Biochemist: The target is a thiol-disulfide isomerase from Tsukamurella, possibly a single domain of it: MAVITLLTREGCGMCARAHDELTALRAEVPFDYEQVDVDAPGNTELRGEYGDMLPVVLLDGSTHSYWEVDVRRLRADLAT

The starting binder is an antibody Fv, numbered sequentially along each chain: VH: QVQLQQPGTDLVKPGASVKLSCKASGYTFTKYLMHWVKQRPGQGLEWIGNILPKLGLVNQNEKFKNKATLTVDKSSSTAYMHLSSLTSEDSAVYYCAINYNDTTYWGQGTTLTVSS VL: DIVMTQSQKFMSTSVGDRVSVTCKASQNINYELAWYQQKPGQSPKALIYSTSNRHSGVPDRFTGSGSGTDFTLTISDVQSEDLTEYFCEQKYSPLSTFGGGTKLEIK

The predicted pose of the binder on its target:
């Protein structure tokens, strides 16, 4: 099963919207889903790399989109 | 089938450090967050943190930021938790766990005893 | 941090009864709540995900319900093997938290 990881930050409105979109999509298409807080201790390099591009969607650990969920493309990629 | 293998016990002295291991099999190790959970005798479950092996991304409970350090060895599909400056408060069962196919798989847990 | 509260640490019941274990979140977690069963000396076992979905092999006498901040695990027709401990967990936040647990005991 595919796994989606959302890179997120507390208080980020676009991140909250992305989370809602992904959980809604998950009701239609099976995938595993978890989040990572870029501000968590130990994520200094992550915060520098991704912190200005949140939310970031990873599909199977590889970057799929920045700033948003690309729902159409993600749905197509999950179907393969 | 998903399996998370942990050593059953470890006995250490106060002030020492320990590195607990969790060897994963039956899924693609690098794709899934590995979670660590503490349970003291007769107590509830306390989430410590997790790590995404592919990128080394960590979420961690603030309570454990100076106690636990999470790492992985991708080549052996093994997650590690380093616990430092051990006290009797660290005596507990430590579980690794993953969320896979809408369920949570748990290791059998390592019972850590910190005693003089 | 999202605090998960299971207000009753112990509940007394009998085989064949209907019992409800409650879990309250300190803020809205939508439906992102899981339930676990833990027998003495064993690791936790997943029962319910996303508030109301039973995992494969979990008997249908286990029912999850609720939303937002208030969640319930209901066990109908309690069996002797059900007399153990139950934990809720929120998965809404990247920083997961568990309830303190509820132990079901024979009356």
């Amino acid at each position: 099963m595919a796994v989606i990881t959302l890179l997120t930050r507390e208080g980020c409105g676009m991140c909250a919207r992305a989370h809602d979109e992904l959980t809604a999509l998950r009701a239609e298409v099976p995938f595993d889903y978890e989040q990572v807080d870029v501000d968590a201790p130990g994520n200094t390099e992550l915060r520098g790399e991704y912190g200005d591009m949140l939310p970031v969607v990873l599909l199977d650990g590889s970057t799929h989109s920045y700033w948003e969920v690309d729902v159409r493309r993600l749905r197509a990629d999950l179907a393969t | 089938q998903v399996q998370l293998q942990q050593p059953g016990t470890d006995l250490v002295k106060p002030g020492a450090s320990v590195k607990l291991s969790c060897k994963a099999s039956g899924y693609t190790f690098t794709k899934y967050l590995m979670h660590w959970v503490k349970q003291r005798p007769g107590q509830g479950l306390e989430w410590i943190g997790n790590i995404l092996p592919k990128l080394g991304l960590v979420n961690q409970n603030e309570k454990f930021k100076n106690k636990a350090t999470l790492t992985v060895d991708k080549s052996s599909s093994t997650a590690y938790m380093h616990l430092s400056s051990l006290t009797s408060e660290d005596s507990a069962v430590y579980y690794c766990a993953i969320n896979y196919n809408d369920t949570t798989y748990w290791g059998q847990g390592t019972t850590l005893t910190v005693s003089s | 941090d999202i605090v998960m509260t299971q207000s009753q640490k112990f509940m007394s019941t009998s085989v064949g009864d209907r019992v409800s274990v409650t879990c309250k979140a300190s803020q809205n977690i939508n439906y992102e709540l899981a339930w676990y069963q833990q027998k003495p000396g064993q690791s936790p076992k997943a029962l319910i995900y996303s508030t109301s979905n039973r995992h494969s092999g979990v008997p249908d006498r286990f029912t999850g319900s609720g939303s937002g901040t208030d969640f319930t695990l209901t066990i109908s027709d309690v069996q002797s093997e059900d007399l153990t401990e139950y934990f809720c967990e929120q998965k809404y936040s990247p920083l997961s938290t568990f309830g303190g647990g509820t132990k079901l005991e024979i009356k």

What does the site look like?

Structural biologist: Every structure and binding outcome here is a prediction from a modeled interface, with nothing measured. The site centers on the target strand carrying Asp32, Glu34, Gln35, Val36 and Asp37. Around it lie the target's N-terminal Met1 and Val3, helix residues His19, Arg26 and Leu46, and loops bearing Asn43 and Asp60. All three heavy CDRs make contact, along with CDR-L1 and CDR-L3.

Biochemist: The first trial is light Glu32Ser, in CDR-L1. How does it fare?

Structural biologist: Predicted binding is weaker than for the starting design. Light Glu32 hydrogen-bonds to target His19, whereas serine, probably too short to reach, finds no steady partner.

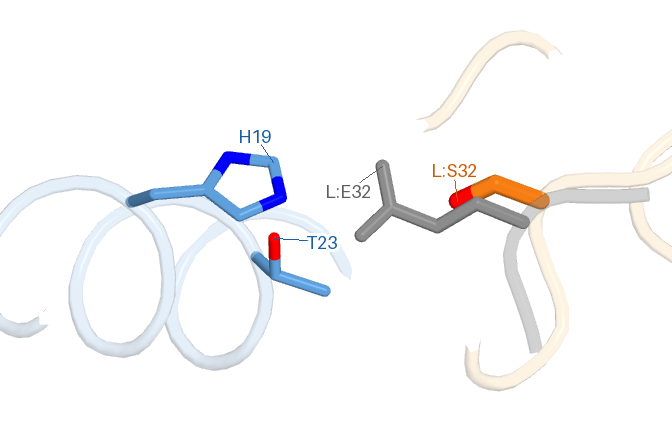
Light Glu32Ser near target His19 and Thr23, with the old side chain gray, the new one orange and target residues blue. In every panel, a dashed line is a polar contact in that particular model; a bond that most other predictions lack is treated as absent in the text.

Biochemist: And light Glu32Ala?

Structural biologist: A predicted loss as well. The His19 bond goes again, and heavy Leu57 and Asn99 stop packing against target Val36 and Glu34, respectively. The starting design remains the incumbent, our best so far.

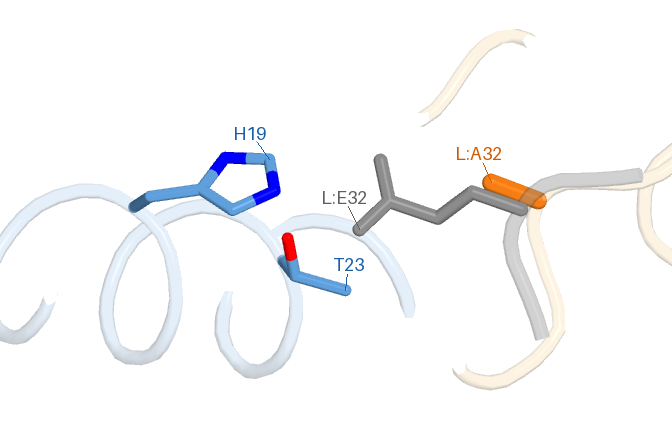
Light Glu32Ala beside target His19 and Thr23.

Biochemist: What about heavy Leu55Phe + Asp102Lys?

Structural biologist: The pair scores below the incumbent. In CDR-H2, Phe55 settles against target Leu58, which the leucine only grazes. In CDR-H3, Lys102 keeps the backbone hydrogen bond to target Asp32 and rests on target Met1 and Pro30, but gives up the aspartate's salt bridge with target Arg26. Heavy Lys54 also loses its bond to the target Asp60 backbone. A positive charge near arginine may be unfavorable, but the two substitutions cannot be separated.

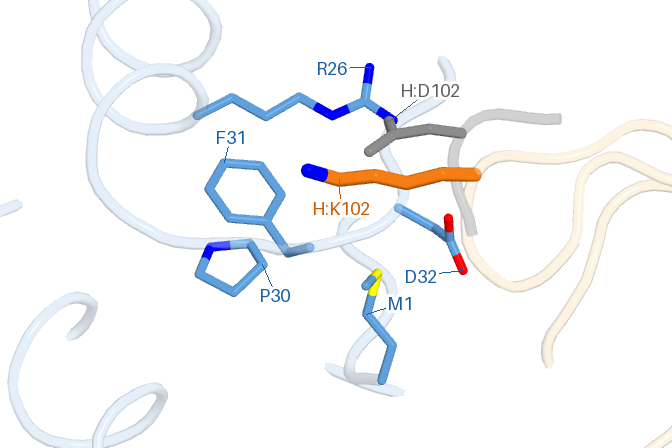
Heavy Asp102Lys among target Met1, Arg26, Pro30 and Asp32.

Biochemist: Next is heavy Val58Gly + light Glu32Ser.

Structural biologist: Predicted binding is stronger, and this becomes the incumbent. Heavy position 58, in CDR-H2, hydrogen-bonds through its backbone to target Asn43 with either residue. The His19 bond disappears, as does the one from heavy Lys54 to target Asp60. Since the serine alone gives a predicted loss, the glycine is the likely source of the gain. The contacts don't show why, though glycine may let the loop settle more comfortably.

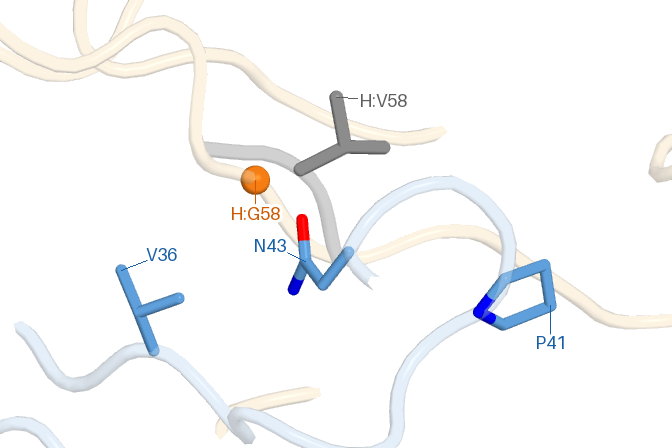
Heavy Val58Gly near target Val36, Pro41 and Asn43.

Biochemist: What happens next door, with heavy Leu57Ala?

Structural biologist: A large predicted gain, so the alanine is carried forward. In the incumbent, heavy Leu57 lies against target Leu7, Asn43 and Leu46. Alanine keeps only Leu46, and heavy Lys31 loses its salt bridge with target Asp60. Because contact shrinks while the prediction improves, I infer that leucine crowds this spot and a methyl group fits better.

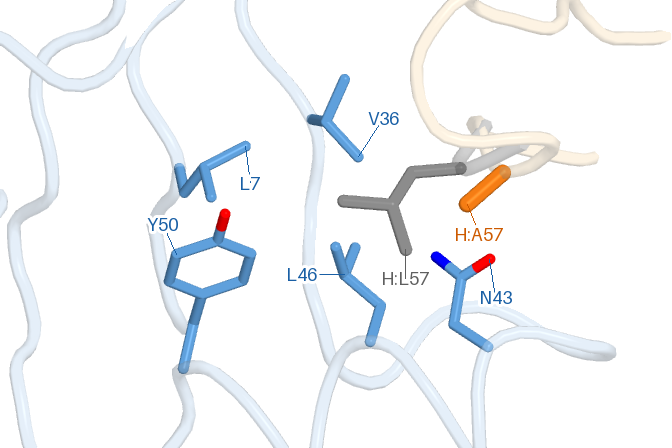
Heavy Leu57Ala with target Leu7, Val36, Asn43, Leu46 and Tyr50.

Biochemist: And heavy Ala57Pro?

Structural biologist: It scores far below the incumbent, so alanine stays. Proline loses the packing on target Leu46 and only brushes target Asn43. Its ring restricts the backbone and removes the amide hydrogen, which may distort this part of CDR-H2.

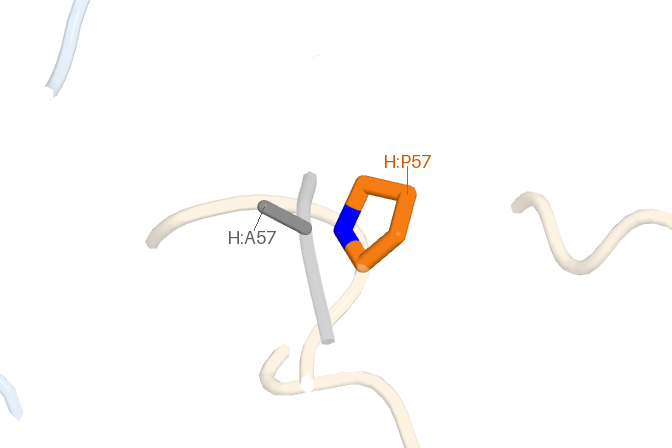
Heavy Ala57Pro, with the old binder laid onto the new pose and no target residue near enough to draw.

Biochemist: Back in CDR-H3, what does heavy Asp102Asn do?

Structural biologist: Predicted binding is essentially unchanged, and the incumbent stands. The salt bridge with target Arg26 becomes a hydrogen bond, while the backbone bond to target Asp32 survives. Heavy Asp102 also sits close to that negatively charged Asp32, so removing its charge may sacrifice an attraction and relieve a repulsion in similar measure.

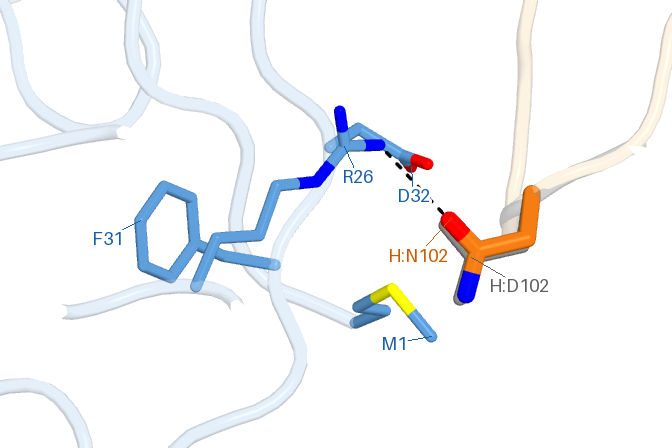
Heavy Asp102Asn near target Met1, Arg26 and Asp32.

Biochemist: How about heavy Lys31Pro, in CDR-H1?

Structural biologist: That scores above the incumbent and replaces it. The lysine, by now without its salt bridge, simply leans on target Asp60. Proline touches both Asp60 and target Val3. A compact, nonpolar side chain plausibly suits the valine better than a long, flexible, charged one.

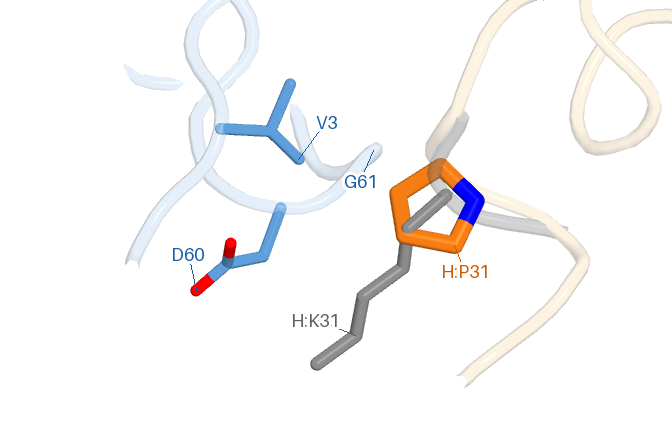
Heavy Lys31Pro with target Val3, Asp60 and Gly61.

Biochemist: Then light Ser93Leu, in CDR-L3?

Structural biologist: The prediction holds level, and serine stays. Both residues merely skim target Gln35, so the extra hydrophobic bulk seems to find nothing to bury itself against.

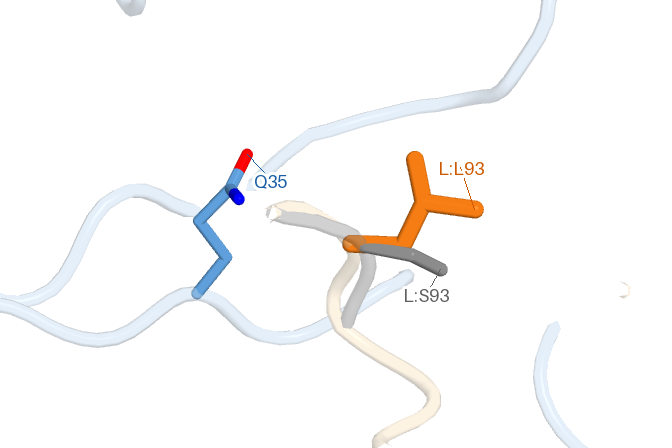
Light Ser93Leu beside target Gln35.

Biochemist: What comes of heavy Leu33Phe?

Structural biologist: Predicted binding is weaker, so leucine is retained. This CDR-H1 residue sits on target Glu34 and Val36. Phenylalanine keeps both and reaches target Thr5, but light Pro94 loses its contact with target Asp37. The ring may be too bulky for the center of the interface, nudging the light chain out of place.

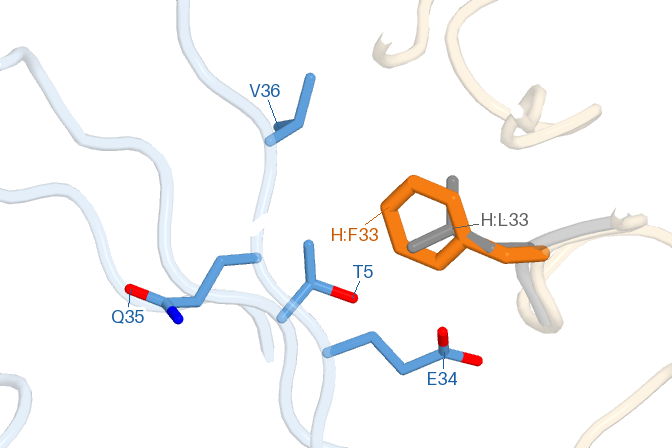
Heavy Leu33Phe against target Thr5, Glu34, Gln35 and Val36.

Biochemist: And heavy Asp102Gln?

Structural biologist: It scores about even with the incumbent and is not adopted. Glutamine leaves target Arg26 for target Met1 and keeps the backbone bond to target Asp32, while light Pro94 slips off target Asp37. The Arg26 interaction therefore looks dispensable.

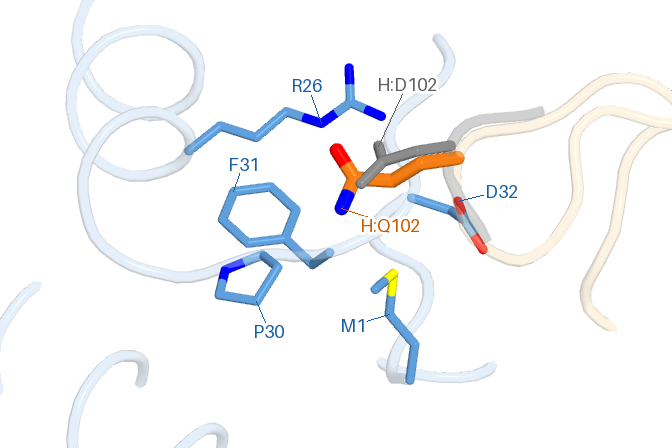
Heavy Asp102Gln among target Met1, Arg26, Pro30 and Asp32.

Biochemist: What about heavy Pro31Val?

Structural biologist: There is no clear predicted gain or loss, so proline remains. Valine covers target Val3 and Asp60 as proline does, and adds target Gly61. Hydrogen bonds also appear from heavy Tyr32 to target Asp32 and from heavy Lys54 to the Gly61 backbone, without evident benefit. That suggests compact nonpolar character matters more here than proline's rigidity.

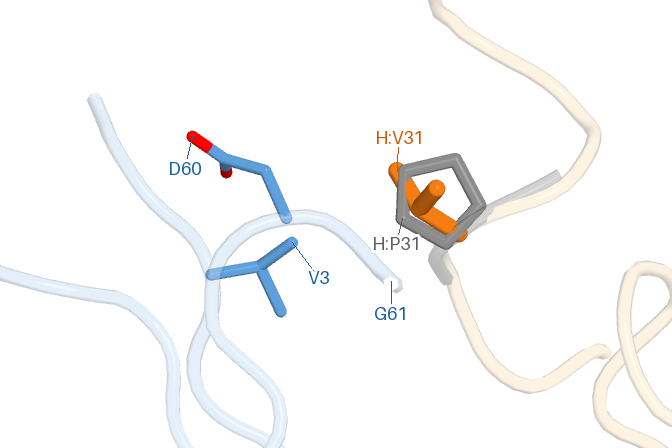
Heavy Pro31Val with target Val3, Asp60 and Gly61.

Biochemist: How does light Pro94Thr compare?

Structural biologist: Predicted binding stays much the same, and so we keep the incumbent. Threonine lies against target Gln35 and Asp37 just as proline does, so this CDR-L3 contact apparently does not need the ring.

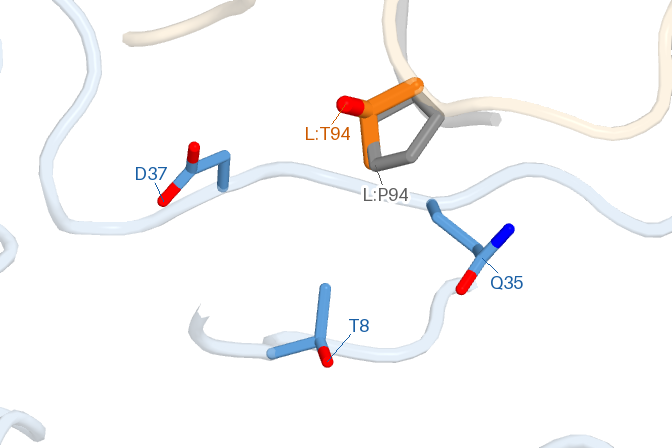
Light Pro94Thr near target Thr8, Gln35 and Asp37.

Biochemist: And heavy Asp102Phe + light Pro94Gln?

Structural biologist: The pair scores on a par with the incumbent and is set aside. Heavy Phe102 trades the salt bridge for packing on target Met1, Arg26 and Pro30, with the backbone bond to target Asp32 intact. Light Gln94 keeps target Gln35 and Asp37, and heavy Leu55 picks up target Leu7. The new packing may make up for the lost charge pair, though opposing effects of the two substitutions could also cancel.

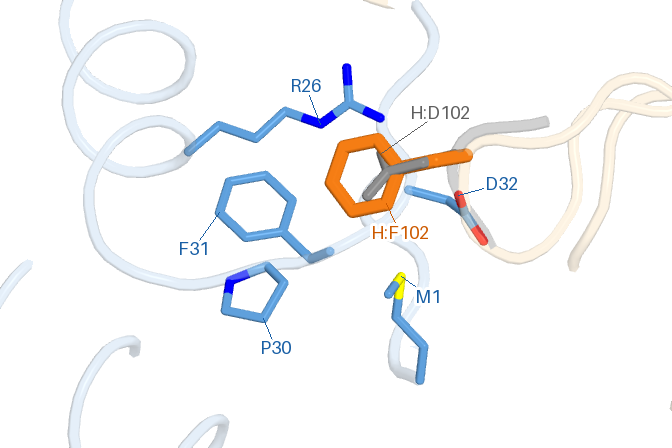
Heavy Asp102Phe among target Met1, Arg26, Pro30 and Asp32.

Biochemist: What does heavy Pro31Lys + Ala57Gln give?

Structural biologist: A predicted loss, and neither is kept. Heavy Lys31 touches target Val3 and regains its salt bridge with target Asp60. Heavy Gln57 spreads over target Asn43, Glu45 and Leu46, hydrogen-bonding to the Leu46 backbone. Heavy Lys54 gains a bond to target Ser62, while light Pro94 leaves target Asp37. The lysine undoes an earlier gain and glutamine restores bulk at 57, so either could be responsible, despite the added polar contacts.

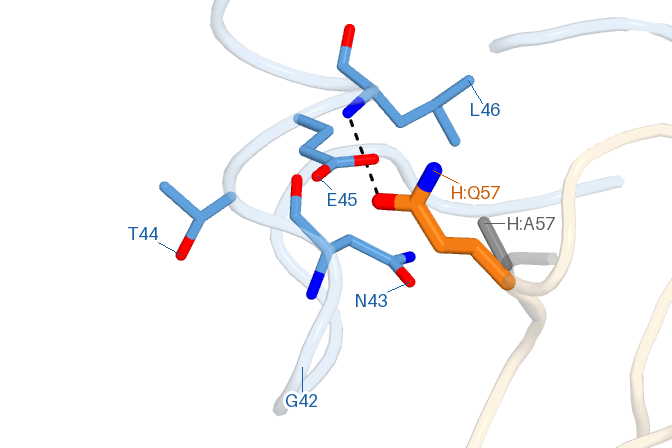
Heavy Ala57Gln beside target Asn43, Glu45 and Leu46.

Biochemist: And heavy Tyr100His + Asp102Phe?

Structural biologist: Predicted binding is about level, leaving the incumbent in place. Heavy position 100, in CDR-H3, hardly meets target Asp32 as either tyrosine or histidine. Heavy Phe102 again replaces the salt bridge with packing on target Met1, Arg26 and Pro30 and keeps its backbone bond, and heavy Leu55 again reaches target Leu7. This supports the idea that position 102 accommodates a ring without profiting from it.

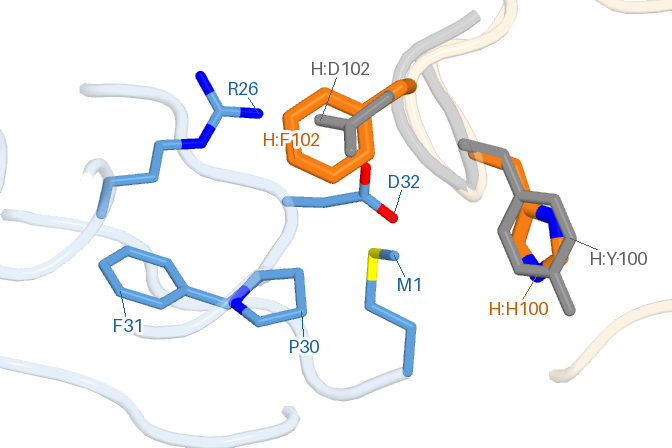
Heavy Tyr100His + Asp102Phe, with target Met1, Arg26, Pro30 and Asp32.

Biochemist: Which design comes out best overall?

Structural biologist: The one with heavy Lys31Pro + Leu57Ala + Val58Gly and light Glu32Ser. Its predicted binding is far stronger than the starting design's, and its interface is modeled with confidence. The sequence is: VH: QVQLQQPGTDLVKPGASVKLSCKASGYTFTPYLMHWVKQRPGQGLEWIGNILPKLGAGNQNEKFKNKATLTVDKSSSTAYMHLSSLTSEDSAVYYCAINYNDTTYWGQGTTLTVSS VL: DIVMTQSQKFMSTSVGDRVSVTCKASQNINYSLAWYQQKPGQSPKALIYSTSNRHSGVPDRFTGSGSGTDFTLTISDVQSEDLTEYFCEQKYSPLSTFGGGTKLEIK

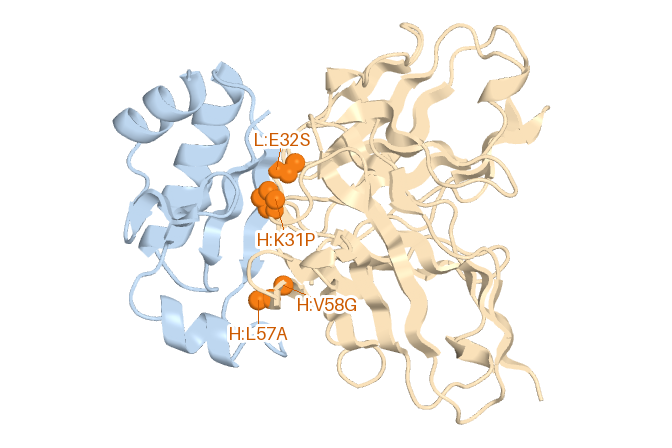
The final complex, with the target pale blue, the binder pale orange and side chains that differ from the start as orange spheres.

Biochemist: So what does this target want from a binder?

Structural biologist: The predictions favor a close fit along the target strand from Asp32 to Asp37. Heavy His35 and Asn99 hydrogen-bond to target Glu34, heavy Asn59 to the backbone of target Gln35 and Asp37, and the backbones of heavy Asn101 and Asp102 to target Asp32. Heavy Tyr32 engages target Met1, Val3 and Asp32, while light Tyr92 engages target His19 and Gln35. Apart from 102, these positions are never varied, so their importance is inferred from contacts alone. Heavy 33, over target Glu34 and Val36, does better with leucine than phenylalanine.

Around that core, the predictions favor small side chains: alanine at heavy 57 against target Leu46, probably glycine at heavy 58 by target Asn43, and proline or valine at heavy 31 against target Val3. Heavy 102 and light 93 and 94 tolerate several alternatives without gain.

They argue against proline or leucine at heavy 57 and lysine at heavy 31, and lysine at heavy 102 is suspect, though seen only in a pair. Shortening light Glu32 on its own is also unfavorable, so the serine there may simply be a passenger. On this surface, extra contacts and salt bridges are a poor guide to predicted binding, and the largest gain comes from trimming a side chain.